# Redesigning a nanobody against a bacterial YCII-related domain-containing protein

Target, a bacterial YCII-related domain-containing protein: MIFLCMGYFNPEKMNARPRAEIEAVMCECQPVVENFYESGKVLIDAGLESETKSLRRVNGKVIVTDGPFTETKELIGSIFIFEAEGMDEAIRLASLHPTTQISRGEEFGWRIEIRPVHYFKNDK

Starting nanobody, numbered sequentially rather than by an antibody scheme: EVQLLESGGGLVQPGGSLRLSCAASGFTFRNYLMSWVRQAPGKGPEWVSGIFPGGRTTYYADSVKGRFTISRDNSKNTLYLQMNSLRAEDTAVYYCARSFAFMFFVKYDYRGQGTLVTVSS

Folding the sequences together gives this model.
């Protein structure tokens, strides 16, 4: 089975931090990410920039706007996709990710949502 | 003081090889994700390759996959880039950088002058 994980953070809790503090946290995350990859089950890992465009159809026209639909306390910052035999294994694998392994994540509002994928097309 | 000193650049013919080195000091090298970034004349920086602190996981830009190999020797505080099958489009100044990459954040910390690689007939 394939699972999609979405990593969230709270920008208000991160944006005010000194650059050196954020860099130190990133250094803590890197070995944990390396070990997470060694599971051999990770198919996709992508970090996301904050620039966002929203597209929707309104009165027969596609409208493009900047940013997400509403202001929220959380922004998506990453996705990752891995193979697991079921949700219990998916939770265990996601728990190896720095988002939940690094204690500083509580200060920054880090969390993961896990969703099963019911179809998957990977075309280059 | 953090220092990164790039070397090994030069003039080479297409199809040739070069090995770049980066001597690191002033920080705990083995704790950092390290990258090579290049800048061709008149262009912006282009990320080339990265290597995790343990040296077990490596990444490459599509443009260099199969031709370039990144490596590190944590006992010598040195980062390497083996460049094979060089092409004219590989001509650039190559910079060693500490990378601060995690799912939400990526930044390259450059400290050296870089090393020039010129690929021409």
């Amino acid at each position: 089975m394939i699972f999609l994980c979405m990593g969230y953070f709270n920008p208000e809790k991160m944006n005010a931090r000194p650059r050196a503090e954020i860099e130190a946290v990133m250094c803590e995350c890197q070995p944990v990410v390396e070990n997470f990859y060694e599971s051999g089950k990770v198919l996709i890992d992508a970090g996301l920039e904050s620039e966002t465009k929203s597209l929707r159809r309104v009165n027969g026209k596609v409208i493009v706007t900047d940013g997400p639909f509403t202001e929220t306390k959380e922004l998506i910052g990453s996705i990752f996709i891995f193979e697991a035999e079921g949700m219990d294994e998916a939770i265990r694998l996601a728990s190896l990710h720095p988002t939940t392994q690094i204690s500083r994540g509580e200060e920054f509002g880090w969390r993961i949502e896990i969703r099963p994928v019911h179809y998957f097309k990977n075309d280059k | 003081e953090v220092q990164l000193l790039e070397s090994g650049g030069g003039l080479v013919q297409p199809g040739g090889s070069l090995r770049l080195s980066c001597a690191a000091s002033g920080f705990t090298f083995r704790n950092y994700l390290m990258s090579w970034v290049r800048q061709a004349p008149g262009k912006g920086p282009e990320w080339v390759s990265g290597i995790f602190p343990g040296g077990r996981t490596t990444y490459y830009a599509d443009s260099v996959k199969g031709r370039f190999t990144i490596s590190r020797d944590n006992s010598k505080n040195t980062l390497y880039l083996q460049m094979n099958s060089l092409r004219a489009e590989d001509t650039a100044v190559y910079y060693c950088a500490r990378s601060f990459a995690f799912m939400f954040f990526v930044k390259y910390d450059y400290r050296g002058q870089g090393t020039l690689v010129t690929v021409s007939s």

All structures and effects on binding described here are computed predictions, not laboratory measurements.

1. The first candidate makes the changes Y32W in CDR1 and S99Q in CDR3. In the starting nanobody, Y32 rests against target C27, and S99 has a backbone hydrogen bond with target Q30. The pair is computed to be neutral, so the start remains the parent sequence. W32 now lies against target E34 and Y37, suggesting a shifted pose, while Q99 has no lasting partner. Binder F104 gains a backbone hydrogen bond to target L48, and binder D109 bonds to target Q30 but approaches the like-charged target E34. Gains and losses may simply cancel.

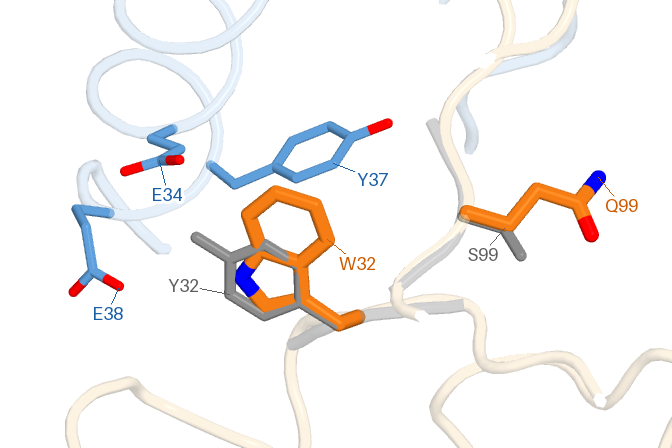
Y32W and S99Q near target E34, Y37 and E38, with the old binder overlaid on the new pose, old side chains gray, new ones orange and target residues blue. Throughout, dashed lines are the polar contacts of just the one model drawn; a bond that most other predictions lack is treated as absent in the text.

2. Next come K107Q and Y108F in CDR3. K107 sits close to target R19, another positive charge, and Y108 makes no consistent contact. This candidate is computed to be favorable and becomes the parent sequence. Q107 hydrogen bonds to target R19, binder P53 reaches target P31, and binder A101 gains a backbone hydrogen bond with target Q30. Replacing repulsion with a neutral amide that can accept a bond from arginine is a plausible explanation, although Y108F may also contribute.

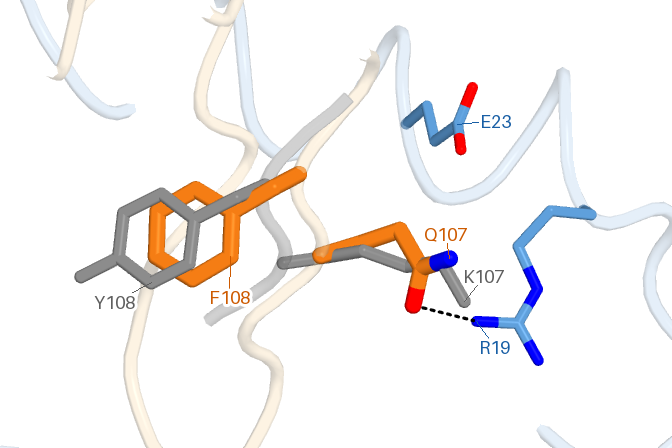
K107Q and Y108F beside target R19 and E23.

3. S99H and F105Q alter two CDR3 residues: S99 only grazes target Q30, whereas F105 lies across target I22, E23 and M26. The result is computed to be strongly unfavorable, and neither change is kept. The nanobody cannot be placed reliably, so there are no new contacts to read. Glutamine probably covers the nonpolar helix surface poorly, though histidine could also crowd the base of the loop.

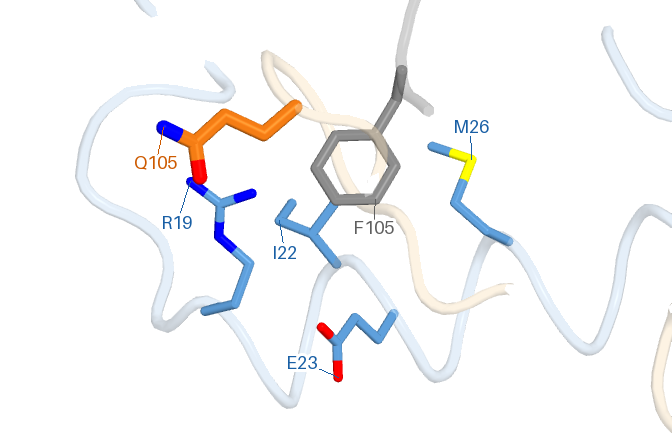
F105Q overlaid on the parent pose, with target R19, I22, E23 and M26.

4. In CDR2, F52L is paired with P53A. The F52 ring covers target V33, E34 and Y37, and P53 sits against target Q30 and P31. Together the changes are computed to be very unfavorable, leaving no dependable pose. Leucine is still hydrophobic but lacks the broad, flat face of phenylalanine, and alanine frees a backbone that proline restrains. Either could spoil the fit along the helix.

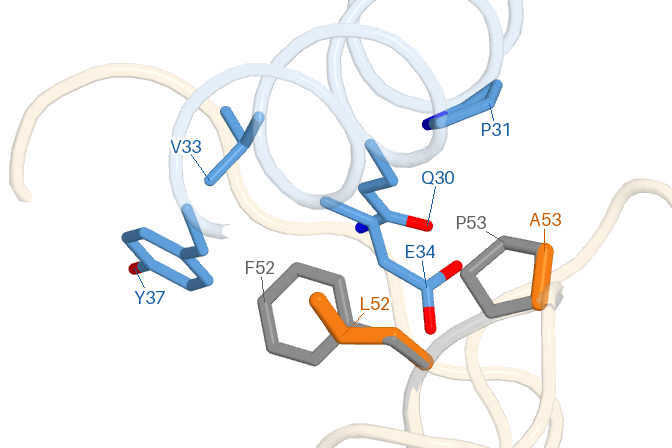
F52L and P53A on the parent pose, facing target Q30, P31, V33, E34 and Y37.

5. This candidate carries F100Y and F102H in CDR3. F100 touches target E23, while F102 nestles among target M26, C29, V33, H97, P98 and W110. It is computed to be strongly unfavorable, and its placement becomes uncertain. The pocket around binder F102 is largely nonpolar, so burying a smaller, polar histidine there is the likelier problem, but the added hydroxyl at position 100 cannot be excluded.

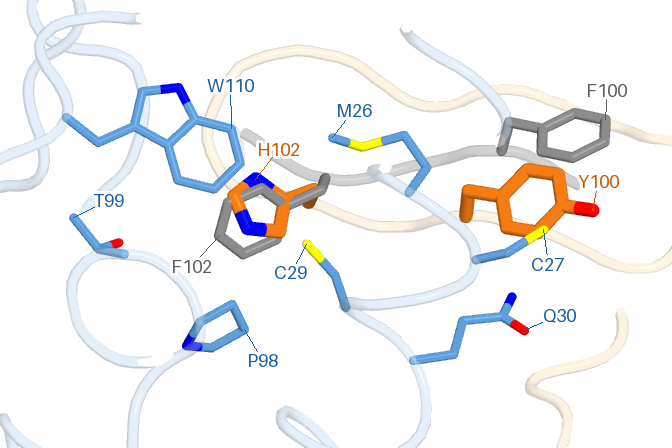
F102H and F100Y among target M26, C27, C29, Q30, P98, T99 and W110.

6. N31S in CDR1 comes with Y59L in CDR2. N31 brushes target C27, and Y59 hydrogen bonds to target Y37. The effect is computed to be neutral, and the parent sequence stays. S31 brushes the same cysteine, L59 has no regular contact, and binder P53 loses touch with target P31. The tyrosine's hydrogen bond seems dispensable, perhaps because water can replace it at the edge of the interface.

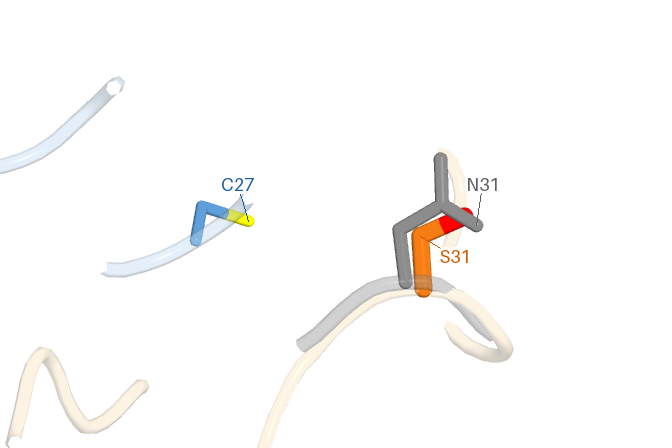
N31S next to target C27.

7. N31K revisits that light contact with target C27, together with G55H in CDR2, where the glycine makes a backbone hydrogen bond with target E34. This combination is computed to be highly unfavorable, with no trustworthy complex to inspect. Glycine can adopt turn conformations that strain other residues, so histidine may distort the loop facing target E34. The lysine's share is unknown.

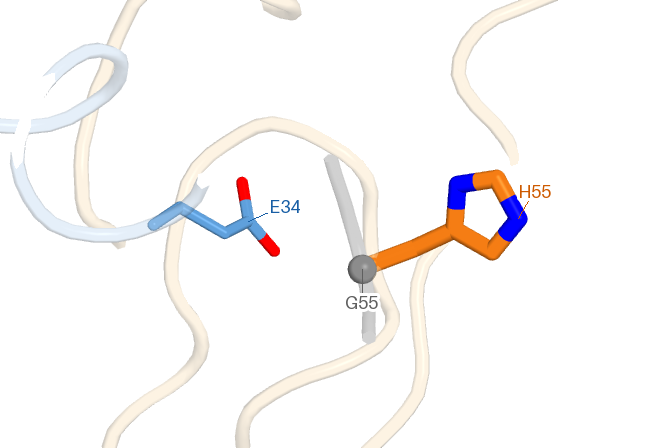
G55H superimposed on the parent pose near target E34.

8. P53L and G55A both fall in the CDR2 turn, where P53 meets target Q30 and P31 and the G55 backbone bonds to target E34. They are computed to be strongly unfavorable, and no clear binding mode emerges. Proline and glycine have the most distinctive backbone preferences of any residues, so replacing both probably reshapes the turn, even though alanine adds only a methyl group.

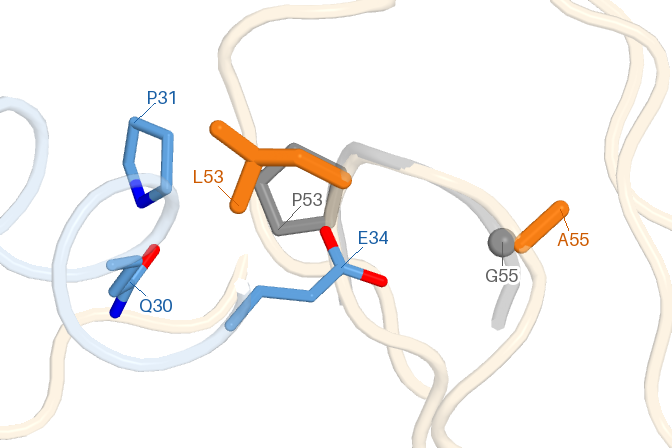
P53L and G55A on the parent pose, with target Q30, P31 and E34.

9. Here P53L accompanies F102S, changing the proline beside target Q30 and P31 and the ring enclosed by target M26, C29, V33, H97, P98 and W110. The candidate is computed to be very unfavorable and cannot be positioned with confidence. Serine would leave most of that pocket empty. However, P53L also appears in candidate 8, so the loss cannot be assigned to F102S alone.

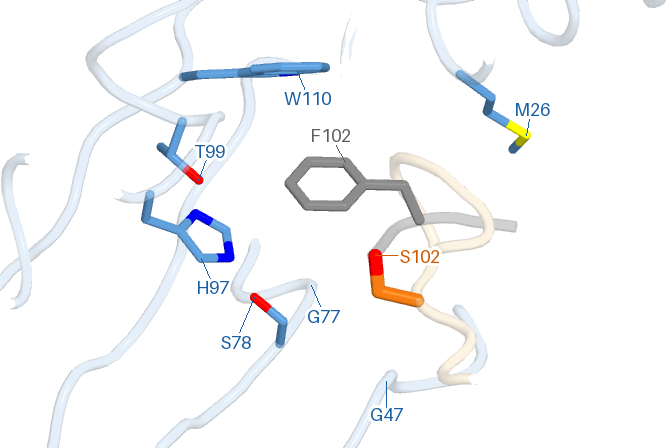
F102S with target M26, G47, G77, S78, H97, T99 and W110.

10. L33H in CDR1 and S99K in CDR3 change two neighbors of target Q30, which L33 leans on and S99 only skims. The outcome is computed to be strongly unfavorable, without a credible pose. As in candidate 3, a larger residue at position 99 accompanies the loss, but glutamine is tolerated there in candidate 1, so size alone is an insufficient explanation. Burying a charge or a polar ring between the loops may be costly.

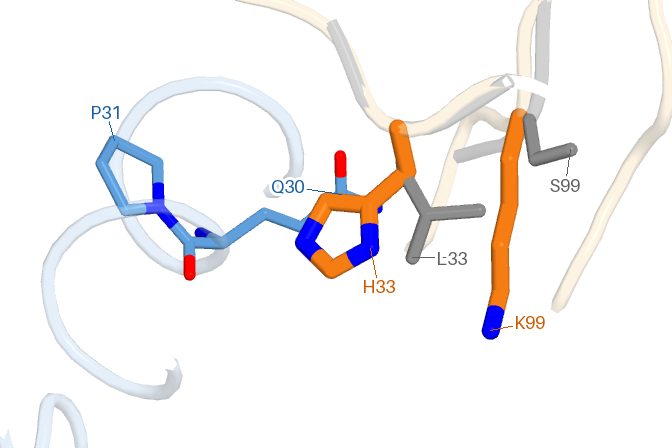
L33H and S99K overlaid on the parent pose near target Q30 and P31.

11. R56H and F100R remove an arginine from CDR2 and add one to CDR3. R56 forms salt bridges with target E34 and E38 and a backbone hydrogen bond with E34, while F100 contacts target E23. The exchange is computed to be highly unfavorable, and the pose is unresolved. Histidine is shorter and mostly uncharged, so it probably cannot maintain the salt bridges. Any attraction between binder R100 and target E23 apparently fails to compensate, and losing the ring may itself hurt.

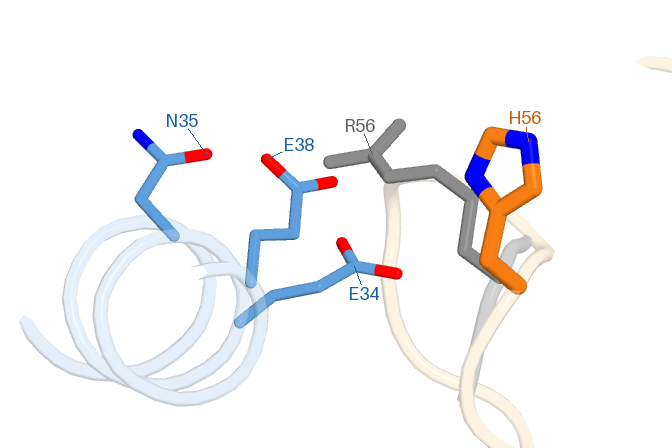
R56H on the parent pose beside target E34, N35 and E38.

12. L33S shrinks the side chain resting on target Q30, and G54Y adds a ring where the binder backbone bonds to target E34. This candidate is computed to be unfavorable and is set aside. S33 hydrogen bonds to target Q30, while Y54 keeps the backbone bond and lies over target P31, E34 and N35. Binder T57 and Q107 also gain hydrogen bonds, with target E34 and E23 respectively. These added contacts do not explain the decline, though strain from the bulky tyrosine is one possibility.

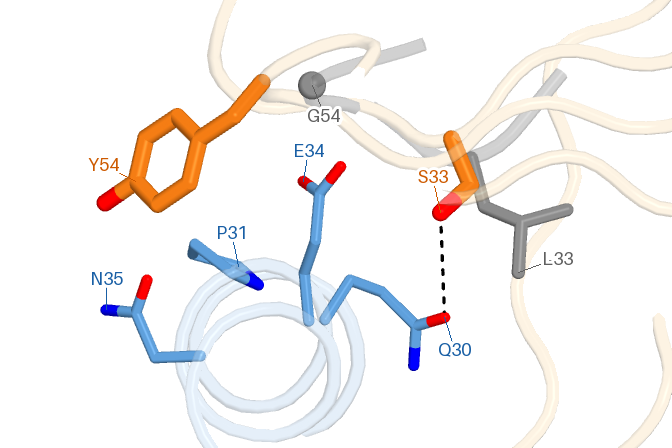
G54Y and L33S with target Q30, P31, E34 and N35.

13. G55S and A101S put serines at positions that make backbone hydrogen bonds with target E34 and Q30, respectively. The pair is computed to be strongly unfavorable, with no reliable placement. Every candidate replacing G55 has fared this way, which fits a turn that needs glycine, although each carries a second change. Here the hydroxyl at position 101 might also lack room or a partner.

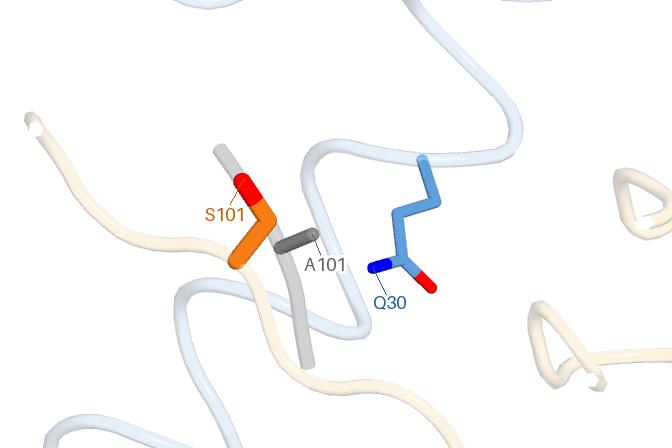
A101S superimposed on the parent pose at target Q30.

14. R56K and T57S change the arginine bridging target E34 and E38 and the threonine lying against target Y37. Their effect is computed to be neutral, and they are not carried forward. K56 retains the salt bridge to target E38 and the backbone bond with E34, and S57 adds its own backbone bond with that glutamate. Binder F104 gains a backbone bond to target G77, while binder P53 leaves target P31. A long, positive side chain seems sufficient at position 56.

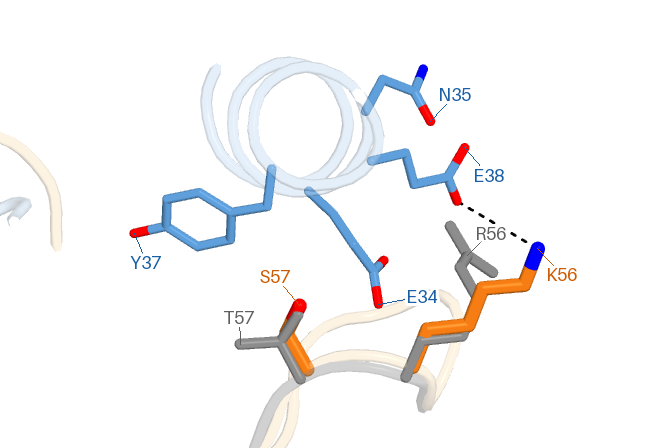
R56K and T57S facing target E34, N35, Y37 and E38.

15. R56S is combined with F105L, altering the partner of target E34 and E38 and the ring over target I22, E23 and M26. The changes are computed to be very unfavorable, and no convincing complex forms. In contrast with lysine, serine removes the charge facing the acidic patch, which is a likely cause. Leucine may also cover the helix less fully than phenylalanine.

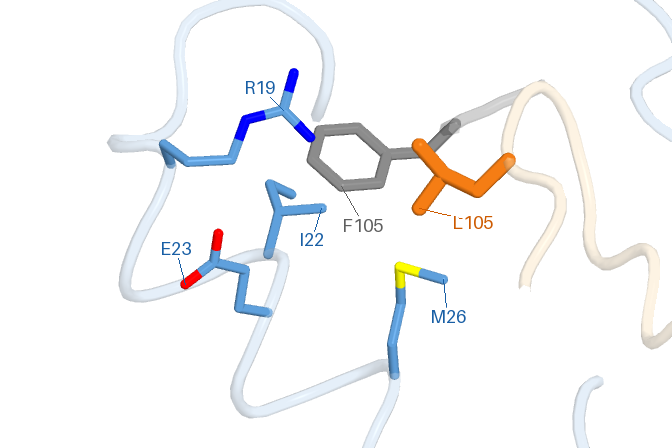
F105L near target R19, I22, E23 and M26.

16. Y59L returns, now with V106R in CDR3. Y59 hydrogen bonds to target Y37, and V106 has no persistent contact. The candidate is computed to be favorable, so both changes enter the parent sequence. Neither new residue holds a steady contact, but binder R56 gains a hydrogen bond to target N35, binder T57 a backbone bond with target E34, and binder M103 a contact with target F9. Since Y59L is part of a neutral pair in candidate 6, V106R may matter, perhaps by adjusting the loop or complementing nearby acidic residues, but it is never tested alone.

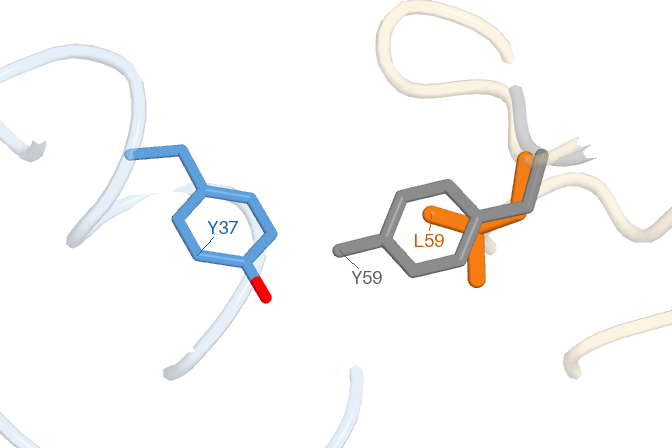
Y59L beside target Y37.

17. G54S in CDR2 is paired with D109Y in CDR3. G54 bonds through its backbone to target E34, and D109 has no stable target partner. These changes are computed to be favorable and are both kept. S54 hydrogen bonds to target E34, binder T57 engages that glutamate more closely, and binder Y32 bonds to target E23. Y109 makes no steady contact, while binder L33 lets go of target Q30 and binder G55 loses its bond with target E34. Unlike tyrosine, serine may supply a hydrogen bond without crowding the turn, though removing a negative charge near an acidic surface could also help.

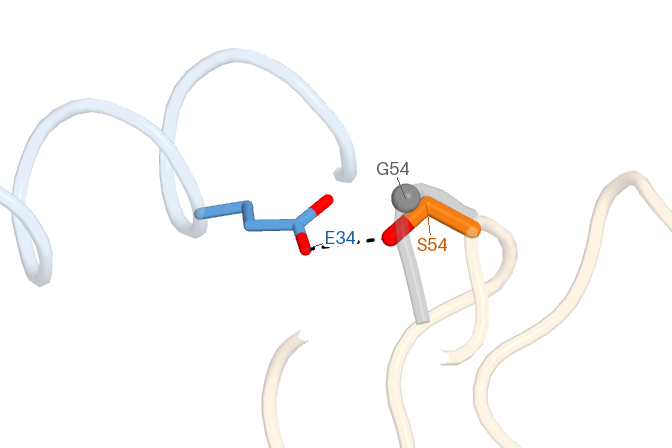
G54S next to target E34.

Candidate 17 is the best design overall. It carries G54S, Y59L, V106R, K107Q, Y108F and D109Y, and is computed to be far more favorable than the start, with a moderately confident interface.

Final nanobody: EVQLLESGGGLVQPGGSLRLSCAASGFTFRNYLMSWVRQAPGKGPEWVSGIFPSGRTTLYADSVKGRFTISRDNSKNTLYLQMNSLRAEDTAVYYCARSFAFMFFRQFYYRGQGTLVTVSS

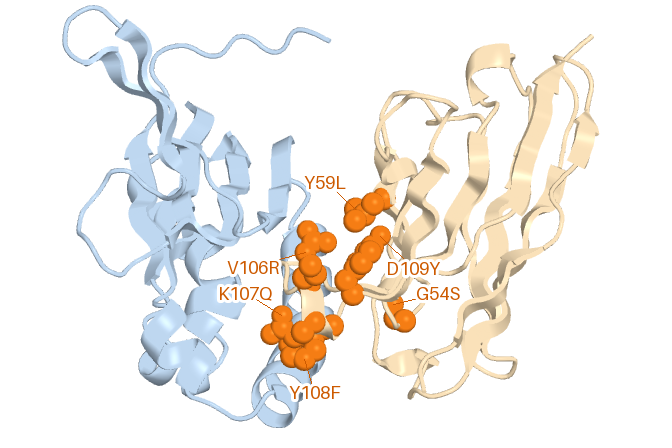
The final complex, with the target pale blue, the binder pale orange and side chains that differ from the start as orange spheres.

The predictions favor a binder that covers this target's nonpolar surface with an aromatic CDR3. In the final model, binder F102 fills the pocket lined by target M26, C29, H97, P98 and W110. Binder F100 covers target M26, C27 and Q30, binder F105 meets target M14 and M26, and binder M103 reaches target F9 and W110. In CDR2, they favor aromatic F52 against target V33 and Y37, proline at 53, glycine at 55, small hydroxyl side chains at 54 and 57 for target E34, and arginine or lysine at 56 for the target's E34 and E38 patch.

At the rim, they favor a neutral residue at binder position 107, beside target R19. The final model also pairs binder R106 with target E49 and rests binder F108 on target R19, I22 and E23, although neither contact is steady when those changes first appear.

The changes to avoid are polar or smaller replacements for the contacting phenylalanines, loss of the positive charge at 56, replacement of P53 or G55, and bulk at 54. Because every candidate changes two residues, these predicted preferences are firmer as a pattern than at any single position.